# An antibody Fv modelled against PqqD

## The starting interface

The starting design was an antibody Fv set against coenzyme PQQ synthesis protein D (PqqD) from Eubacteriales, with its loops spanning the target's helices and an adjoining strand. Nothing was tested at the bench: all structures and effects on binding are computed predictions.

Target sequence: MAKKKSENYLDFIPVINPKNDWSEGEDGIVTIHMVHRGFYATIAQKVFHTPRVSHIKLDEYGSFLWKRINGERTVGQLAQQLKEQFGDQAEPLYDRLVKYMQILRNNEFILFRGKDKVKE

Starting design: VH: QVQLVQSGAEVKKPGSSVKVSCKASGGDFDYYRVSWVRQAPGQGLEWMGWIDFLFGRTNYAQKFQGRVIITADESSNTAYMELNSLKSEDTAVYYCAKGQDDDELSPIVASVPALGIWGQGTMVTVSS VL: DIVLTQTPLSLPVSLGDQASISCRSSQSLLDSNGKNYLHWYLQKPGQSPKLLIYKASDRASGVPDRFSGSGSGTDFTLKISRVEAEDLGVYFCSQSLDSSSLTFGAGTKLELK

This is the structural model for those sequences.
Amino acid sequence: MAKKKSENYLDFIPVINPKNDWSEGEDGIVTIHMVHRGFYATIAQKVFHTPRVSHIKLDEYGSFLWKRINGERTVGQLAQQLKEQFGDQAEPLYDRLVKYMQILRNNEFILFRGKDKVKE
Amino acid sequence: QVQLVQSGAEVKKPGSSVKVSCKASGGDFDYYRVSWVRQAPGQGLEWMGWIDFLFGRTNYAQKFQGRVIITADESSNTAYMELNSLKSEDTAVYYCAKGQDDDELSPIVASVPALGIWGQGTMVTVSS
Amino acid sequence: DIVLTQTPLSLPVSLGDQASISCRSSQSLLDSNGKNYLHWYLQKPGQSPKLLIYKASDRASGVPDRFSGSGSGTDFTLKISRVEAEDLGVYFCSQSLDSSSLTFGAGTKLELK
Repeated sequence: MAKKKSENYLDFIPVINPKNDWSEGEDGIVTIHMVHRGFYATIAQKVFHTPRVSHIKLDEYGSFLWKRINGERTVGQLAQQLKEQFGDQAEPLYDRLVKYMQILRNNEFILFRGKDKVKE
Repeated sequence: QVQLVQSGAEVKKPGSSVKVSCKASGGDFDYYRVSWVRQAPGQGLEWMGWIDFLFGRTNYAQKFQGRVIITADESSNTAYMELNSLKSEDTAVYYCAKGQDDDELSPIVASVPALGIWGQGTMVTVSS
Repeated sequence: DIVLTQTPLSLPVSLGDQASISCRSSQSLLDSNGKNYLHWYLQKPGQSPKLLIYKASDRASGVPDRFSGSGSGTDFTLKISRVEAEDLGVYFCSQSLDSSSLTFGAGTKLELK
């Protein structure tokens, strides 16, 4: 069941992937500086003059989370901080948070400590 | 396919309130913002606000701030829009709409996706 | 608010004509992620709006090839290569770059001559 996987996911510990820089705007919104790498990205940079770096502006929830990912807090602990910050309207918080974390991980914006092998 | 089914037409007097429902079937609102957009007879489209089902957070267009209340009942897959202190100028068709979910990053970025699925609309008539 | 200006407001055509509709934005709609948050909708009489083109140039599911979108930044165009009767109605551009203030153009009515 999806709920069982989500509960197990809550024990994972995210870490910011150092390969991408990030910045914070005056409104507290985080922008990830996503670096394009690999064969096709290199060709695009040289042939089509496309940008090497994309700037991915997170929403307010993602920005709050991002600033609290320190390699020590679990996904479950981050969920609790979201609930405290954004109030009782946080149902179903865990499923949405798991989706957020999956998107961040799939795009290599974060890694999970002891789960991910990527060392760059 | 997700479908959005709205409540029926309403006739209201000035100064009263209206509450329109928008129920999702064939899918959920869980991960997406739901917007409310209105259209006065013979006029263009006007965005009123959205709600995020994850946290119940709302964002209202400045024109409607203080008069509109957008809520959600996640257990019934239903969003609601309540407009208070009705005036004859509020006579319009009211639409709910759900975002397009075809971009992997859309759920996490600040920009809002295009409105890919629309309800059938609810005519609200305010007789003055 | 970001203002969208559509031209023309009315576009009389014959079936089989090419049609072109312009949308100009008061601010750039190019997001830092490299995508333009400009969308096109068609509203037929008595119906809800229907998404045609999103992010300037991507066709929504089920939208025929004769519809294409182009442009970047502040200037955008919707083209219909061969107008069919089912294409008649009002076309709206819309921006969603600013999540706190979604806006729409005034509309372009595509109608028979």

Heavy- and light-chain residues carry the prefixes H: and L:, and target residues carry none. Numbering is sequential along each chain.

In CDR-H3, H:I108 lay against L58, Y100 and I103, while the backbones of H:I108 and H:A110 hydrogen-bonded to those of D59 and K57. L:S32 and L:N33 continued this pairing at H55. In CDR-H2, H:F55 rested on Y61, L82 and L93, and in CDR-H1, H:R33 formed a salt bridge with D59.

## The heavy-chain loops along the helix and strand

In round 1, L to D at position H:54 and I to R at position H:108 were predicted to strongly disfavor binding. The leucine had rested on R96, and the isoleucine on the nonpolar patch around Y100. The variant could not be placed reliably, so its contacts are unknown, though burying an arginine's charge there would plausibly be costly. The starting design remained the current lead.

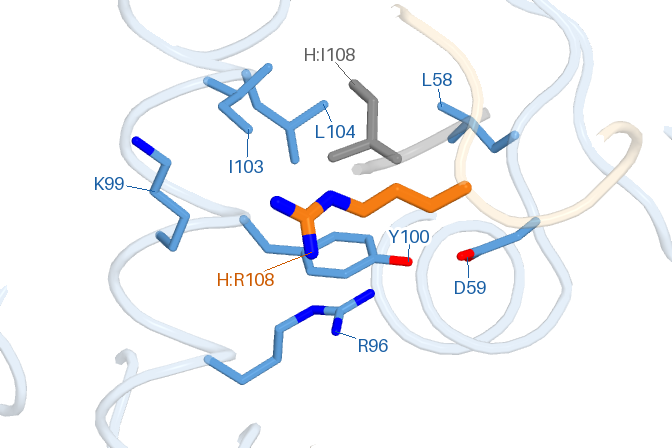
I to R at position H:108, overlaid on the earlier pose, with the old side chain in gray, the new in orange and target residues including L58, Y100 and I103 in blue. Throughout, dashed lines are the polar contacts of just the one model drawn; a bond that most other predictions lack is treated as absent in the text.

Round 2 tried Y to F at position H:31 and P to F at position H:107, which hardly moved predicted binding. H:Y31 had touched R96 and K99, whereas H:F31 had no lasting partner. H:F107 kept the proline's contact with I103 and reached K99, which also gained a salt bridge from H:D30. Gains and losses may have cancelled, and neither edit was kept.

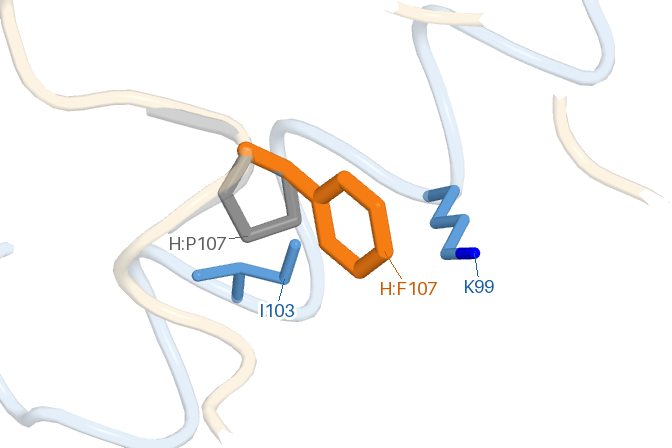
P to F at position H:107, with K99 and I103.

For round 3, with P to A at position H:107 and I to V at position H:108, binding was expected to be stronger than the current lead's. The alanine only grazed D59, Y100 and I103. The valine kept the backbone bond to D59 and the packing on Y100 and I103, exchanging L58 for L104. Elsewhere, H:F55 reached Y100, and H:R57 replaced H:R33 as the salt-bridge partner of D59. The smaller side chains may have let the loops settle better, though neither edit can be credited alone. This variant became the current lead.

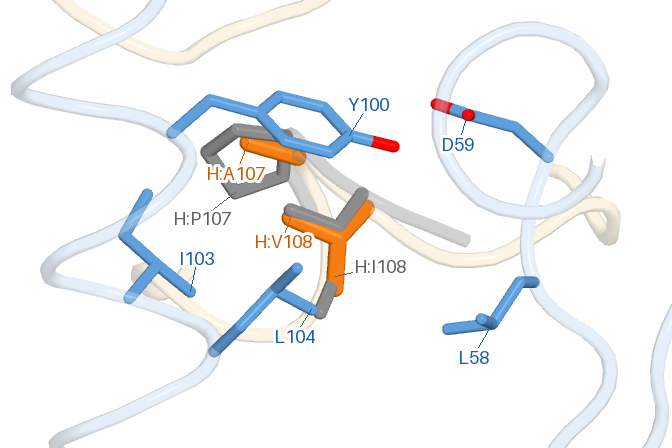
P to A at position H:107 and I to V at position H:108, with D59, Y100, I103 and L104.

In round 4, V to L at position H:108 and A to Y at position H:110 had the predicted consequence of greatly weakened binding. The leucine retained the valine's contacts and added F109. The tyrosine kept the backbone bond to K57 and also leaned on that residue, and H:R33 regained D59. These added contacts do not explain the decline, and the edits were dropped.

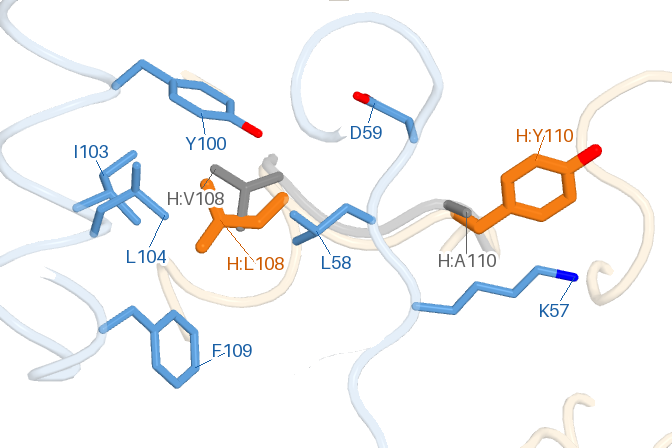
V to L at position H:108 and A to Y at position H:110, with K57, D59, Y100 and F109.

In round 5, D to E at position H:30 and A to Y at position H:110 disfavored modelled binding. H:D30 had lacked a stable partner, and the longer glutamate merely brushed R96. H:Y110 lay against I29, K57 and D59, and H:R57 gained a salt bridge with E60, but H:V108 lost L104. A bulky ring may fit poorly beside the paired backbones, although it was never tried alone. Neither edit was retained.

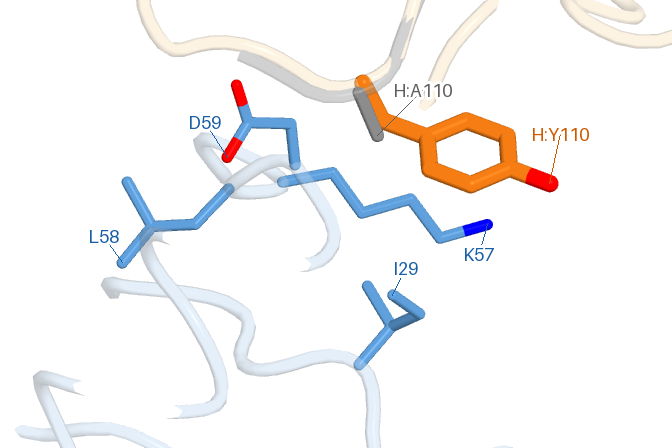
A to Y at position H:110, with I29, K57 and D59.

## The surroundings of D59, Y61 and Y100

Round 6 introduced R to F at position H:57 and V to Y at position H:109, which severely impaired predicted binding. The arginine had paired with D59 while lying against Y61, and the valine had skimmed I56 through D59. Phenylalanine could offer packing but no charge to complement D59. No dependable pose emerged to confirm that explanation, and the current lead stood.

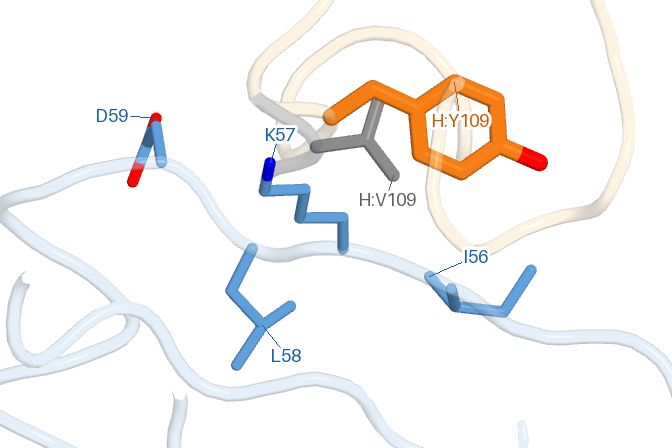
V to Y at position H:109, with I56, K57, L58 and D59.

For round 7, combining R to F at position H:57 with A to G at position H:107, binding was expected to be far weaker than the current lead's. The variant's placement was again uncertain. Besides losing the arginine's charge, it lacked the alanine's methyl group near Y100 and I103, and glycine may have loosened CDR-H3. It was discarded.

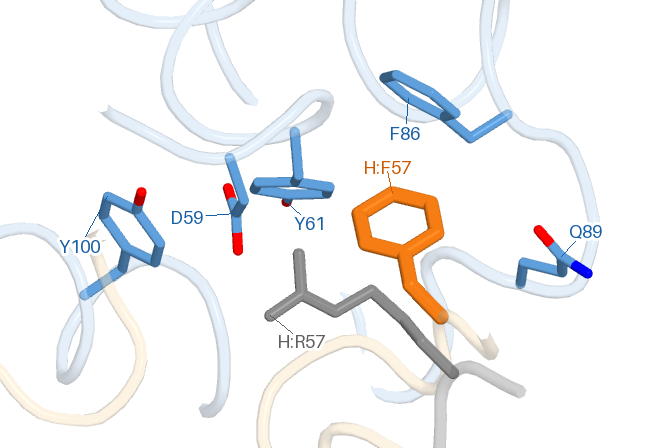
R to F at position H:57, with D59, Y61 and Y100.

In round 8, R to M at position H:57 and D to V at position L:31 were computed to disfavor binding heavily. L:D31 had made no consistent contact, so suspicion fell on the methionine, which is long and flexible like arginine but cannot form a salt bridge with D59. Without a reliable pose this remained an inference, and the edits were set aside.

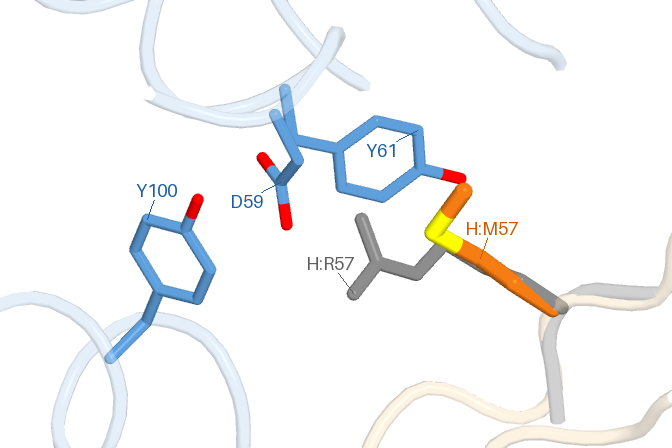
R to M at position H:57, overlaid on the earlier pose, with D59, Y61 and Y100.

Round 9 brought E to P at position H:104 and V to L at position H:108, which improved predicted binding. The glutamate had touched I103 and hydrogen-bonded to N106. The proline instead nestled against I103, N107 and F109, with a backbone hydrogen bond to Y100. The leucine held on to D59 and Y100, trading I103 and L104 for G62.

The binder also shifted: H:D28 paired with K99, H:R33 paired with D59 and H:Y31 met Y100, while H:F55 left L93 and Y100. Proline may have stiffened the loop and suited this largely nonpolar surface better than a carboxylate. The leucine had also appeared in round 4, so its value may depend on its neighbours. Both edits passed into the current lead.

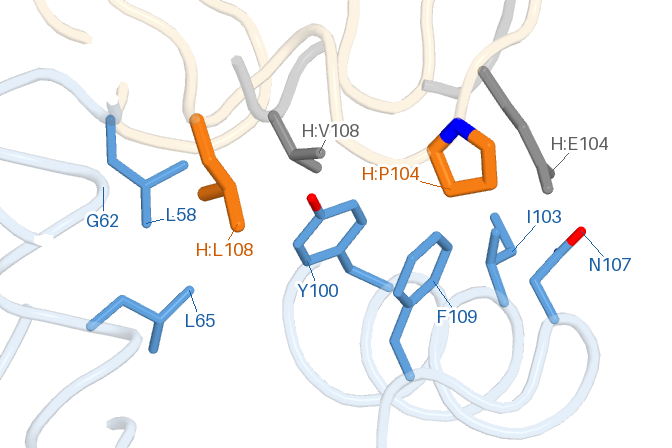
E to P at position H:104 and V to L at position H:108, with G62, Y100, I103, N107 and F109.

## The light-chain loops, CDR-H1 and CDR-H2

In round 10, K to D at position L:35 and L to I at position L:102 resulted in much weaker modelled binding. Neither position engaged the target steadily before or after, so local contacts offer no explanation. The pose nevertheless moved. H:D28 lost K99, H:Y31 lost Y100 and framework residue H:E74 switched from R96 to K99, while H:F55 reached Y100 and H:L108 reached I103. The current lead was unchanged.

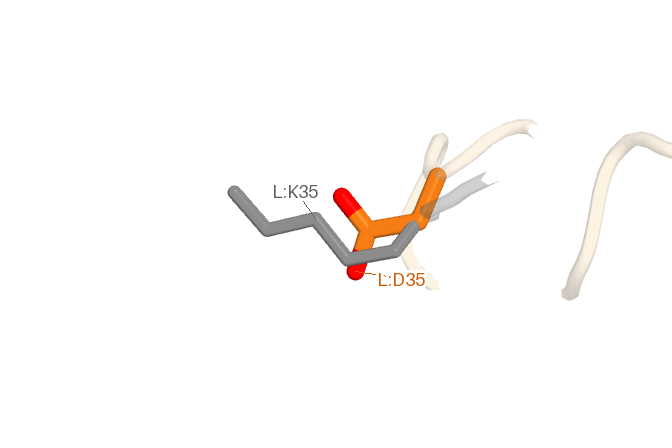
K to D at position L:35, with no target residue near enough to draw.

For round 11, with D to E at position H:30 and F to I at position H:53, expected binding fell far below the current lead's. H:D30 had by now formed a salt bridge with K99, which the glutamate reduced to simple packing. The backbone hydrogen bond from H:F53 to R96 gave way to a glancing contact. As the binder moved, H:D28, H:Y31 and H:E74 lost K99, Y100 and R96, respectively, suggesting that this edge depended on exact geometry. The edits were dropped.

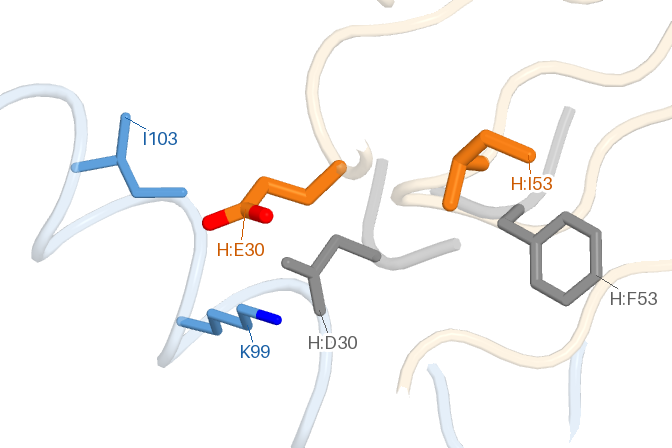
D to E at position H:30 and F to I at position H:53, with K99 and I103.

In round 12, R to Y at position H:33 and L to V at position H:54 sharply disfavored predicted binding. H:R33 had paired with D59, while H:L54 had lain on Y100 and bonded to R96 through its backbone. The variant had no trustworthy pose and was not kept. Tyrosine lacks the positive charge, and the shorter valine may have fallen short of Y100.

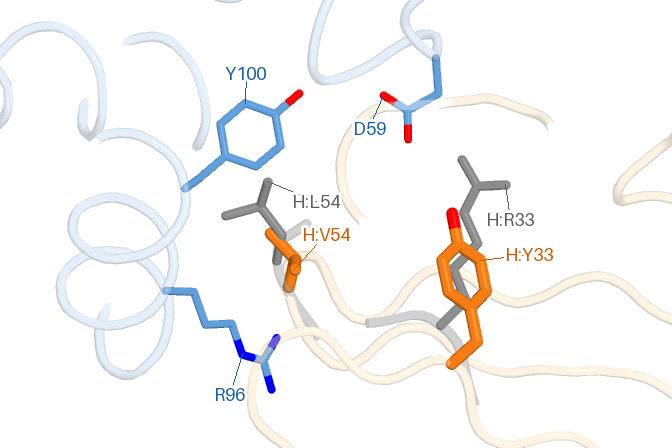
R to Y at position H:33 and L to V at position H:54, with D59, R96 and Y100.

Round 13 paired F to I at position H:53 with R to H at position H:57, which greatly impaired computed binding. The original residues had engaged R96, D59 and Y61, but their replacements could not be located with confidence. Histidine is shorter than arginine and mostly neutral, so it probably served D59 poorly. The current lead stayed in place.

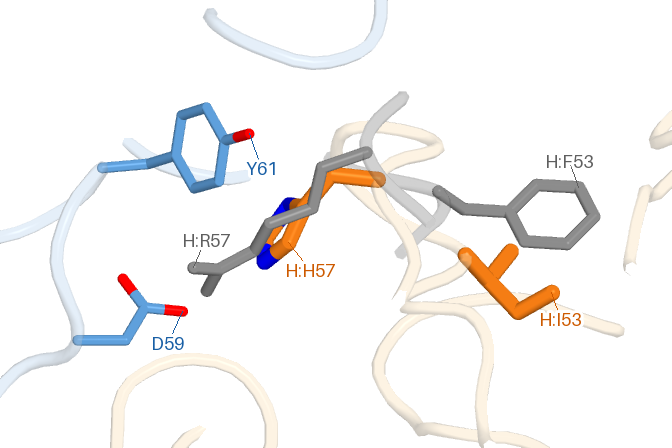
F to I at position H:53 and R to H at position H:57, with D59 and Y61.

For round 14, with F to M at position H:53 and G to P at position H:56, binding was expected to be much weaker than the current lead's. H:F53 had bonded to R96, and H:G56 had only brushed Q89. Glycine permits backbone angles that proline cannot adopt, so the CDR-H2 turn may have been distorted, although no firm pose showed this. Neither edit was kept.

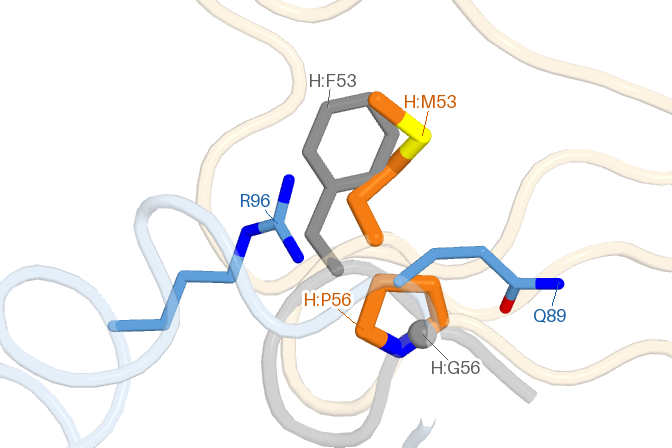
F to M at position H:53 and G to P at position H:56, with Q89 and R96.

In round 15, D to E at position H:30 and S to Y at position L:32 were predicted to strongly disfavor binding. This time the glutamate preserved the salt bridge with K99. The tyrosine still touched H55 but lost the serine's hydrogen bond to its backbone, perhaps because its hydroxyl lies much farther out. In the shifted pose, H:F55 gained L93 and R96, but H:D52 approached the like-charged D59, and H:D28, H:Y31 and H:F53 lost their links to K99, Y100 and R96. The variant was discarded.

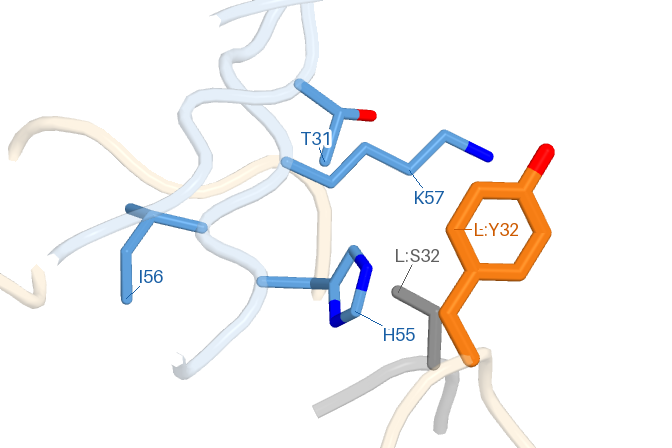
S to Y at position L:32, with T31, H55, I56 and K57.

## The patches around Y61 and F109

In round 16, R to L at position H:57 and L to V at position H:105 had the modelled consequence of severely weakened binding. H:L105 had spanned I32, I56 and F109, which valine may be too short to do, and leucine at H:57 offered D59 no charge. The variant's position on the target was unresolved, and the current lead was retained.

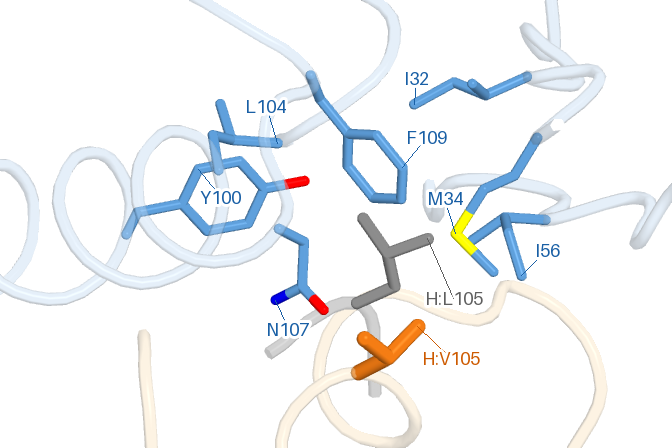
L to V at position H:105, with I32, M34, I56 and F109.

In round 17, F to G at position H:55 and L to I at position H:105 heavily disfavored predicted binding. The phenylalanine had sat among Y61, L65 and L82, whereas glycine only skimmed E91, P92 and R96. The isoleucine kept I56 and F109 but exchanged I32 for N107. The binder moved, bringing H:L54 onto K99, H:L108 onto I103 and H:R57 near the like-charged R96. H:D28 and H:D30 lost K99, and H:Y31 lost Y100. Removing the ring plausibly cost a hydrophobic anchor, and the edits were not kept.

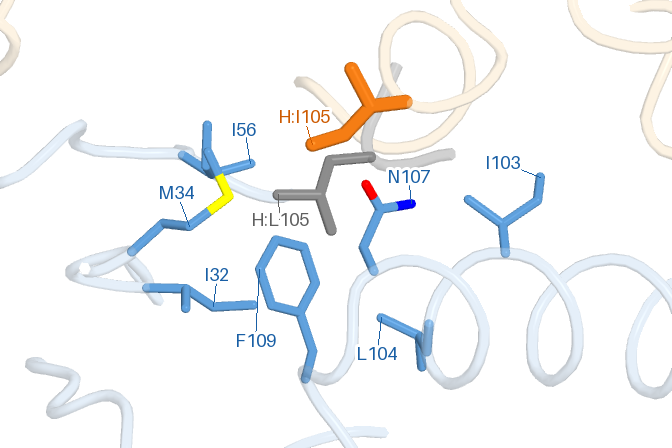
L to I at position H:105, with I32, I56, N107 and F109.

## The interface as a whole

The best design came from round 9 and was predicted to bind far better than the start, with a confidently modelled interface. Its net edits all lay in CDR-H3: E to P at position H:104, P to A at position H:107 and I to L at position H:108.

Final design: VH: QVQLVQSGAEVKKPGSSVKVSCKASGGDFDYYRVSWVRQAPGQGLEWMGWIDFLFGRTNYAQKFQGRVIITADESSNTAYMELNSLKSEDTAVYYCAKGQDDDPLSALVASVPALGIWGQGTMVTVSS VL: DIVLTQTPLSLPVSLGDQASISCRSSQSLLDSNGKNYLHWYLQKPGQSPKLLIYKASDRASGVPDRFSGSGSGTDFTLKISRVEAEDLGVYFCSQSLDSSSLTFGAGTKLELK

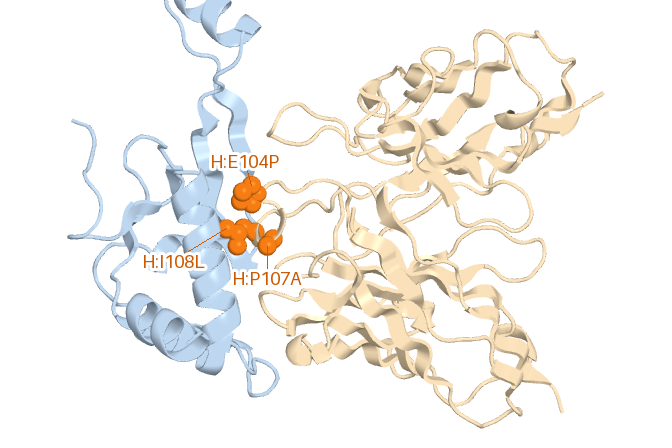
The final complex, with the target in pale blue, the binder in pale orange and side chains that differ from the start as orange spheres.

The predictions favored a nonpolar centre: proline at H:104 against I103 and F109, leucine at H:105 reaching I32 and I56, and a small H:A107 and aliphatic H:L108 beside Y100. H:Y31 and H:L54 also covered Y100, while the aromatic H:F55 occupied the Y61 patch. Around this centre, they favored complementary charges, with arginines at H:33 and H:57 for D59 and aspartates at H:28 and H:30 for K99. Hydrogen bonds tied the H:108 backbone to D59, the CDR-H2 backbone to R96, and L:S32 and L:N33 to H55.

Because edits came in pairs, advice on single positions is tentative. The most consistent warning concerned H:R57, since every variant that replaced it lost a reliable pose. The predictions also argued against charge at H:54 or H:108, tyrosine along the target's strand at H:109, H:110 or L:32, lengthening H:D30, replacing H:R33 or H:L105, and reshaping the turn from H:F53 to H:G56.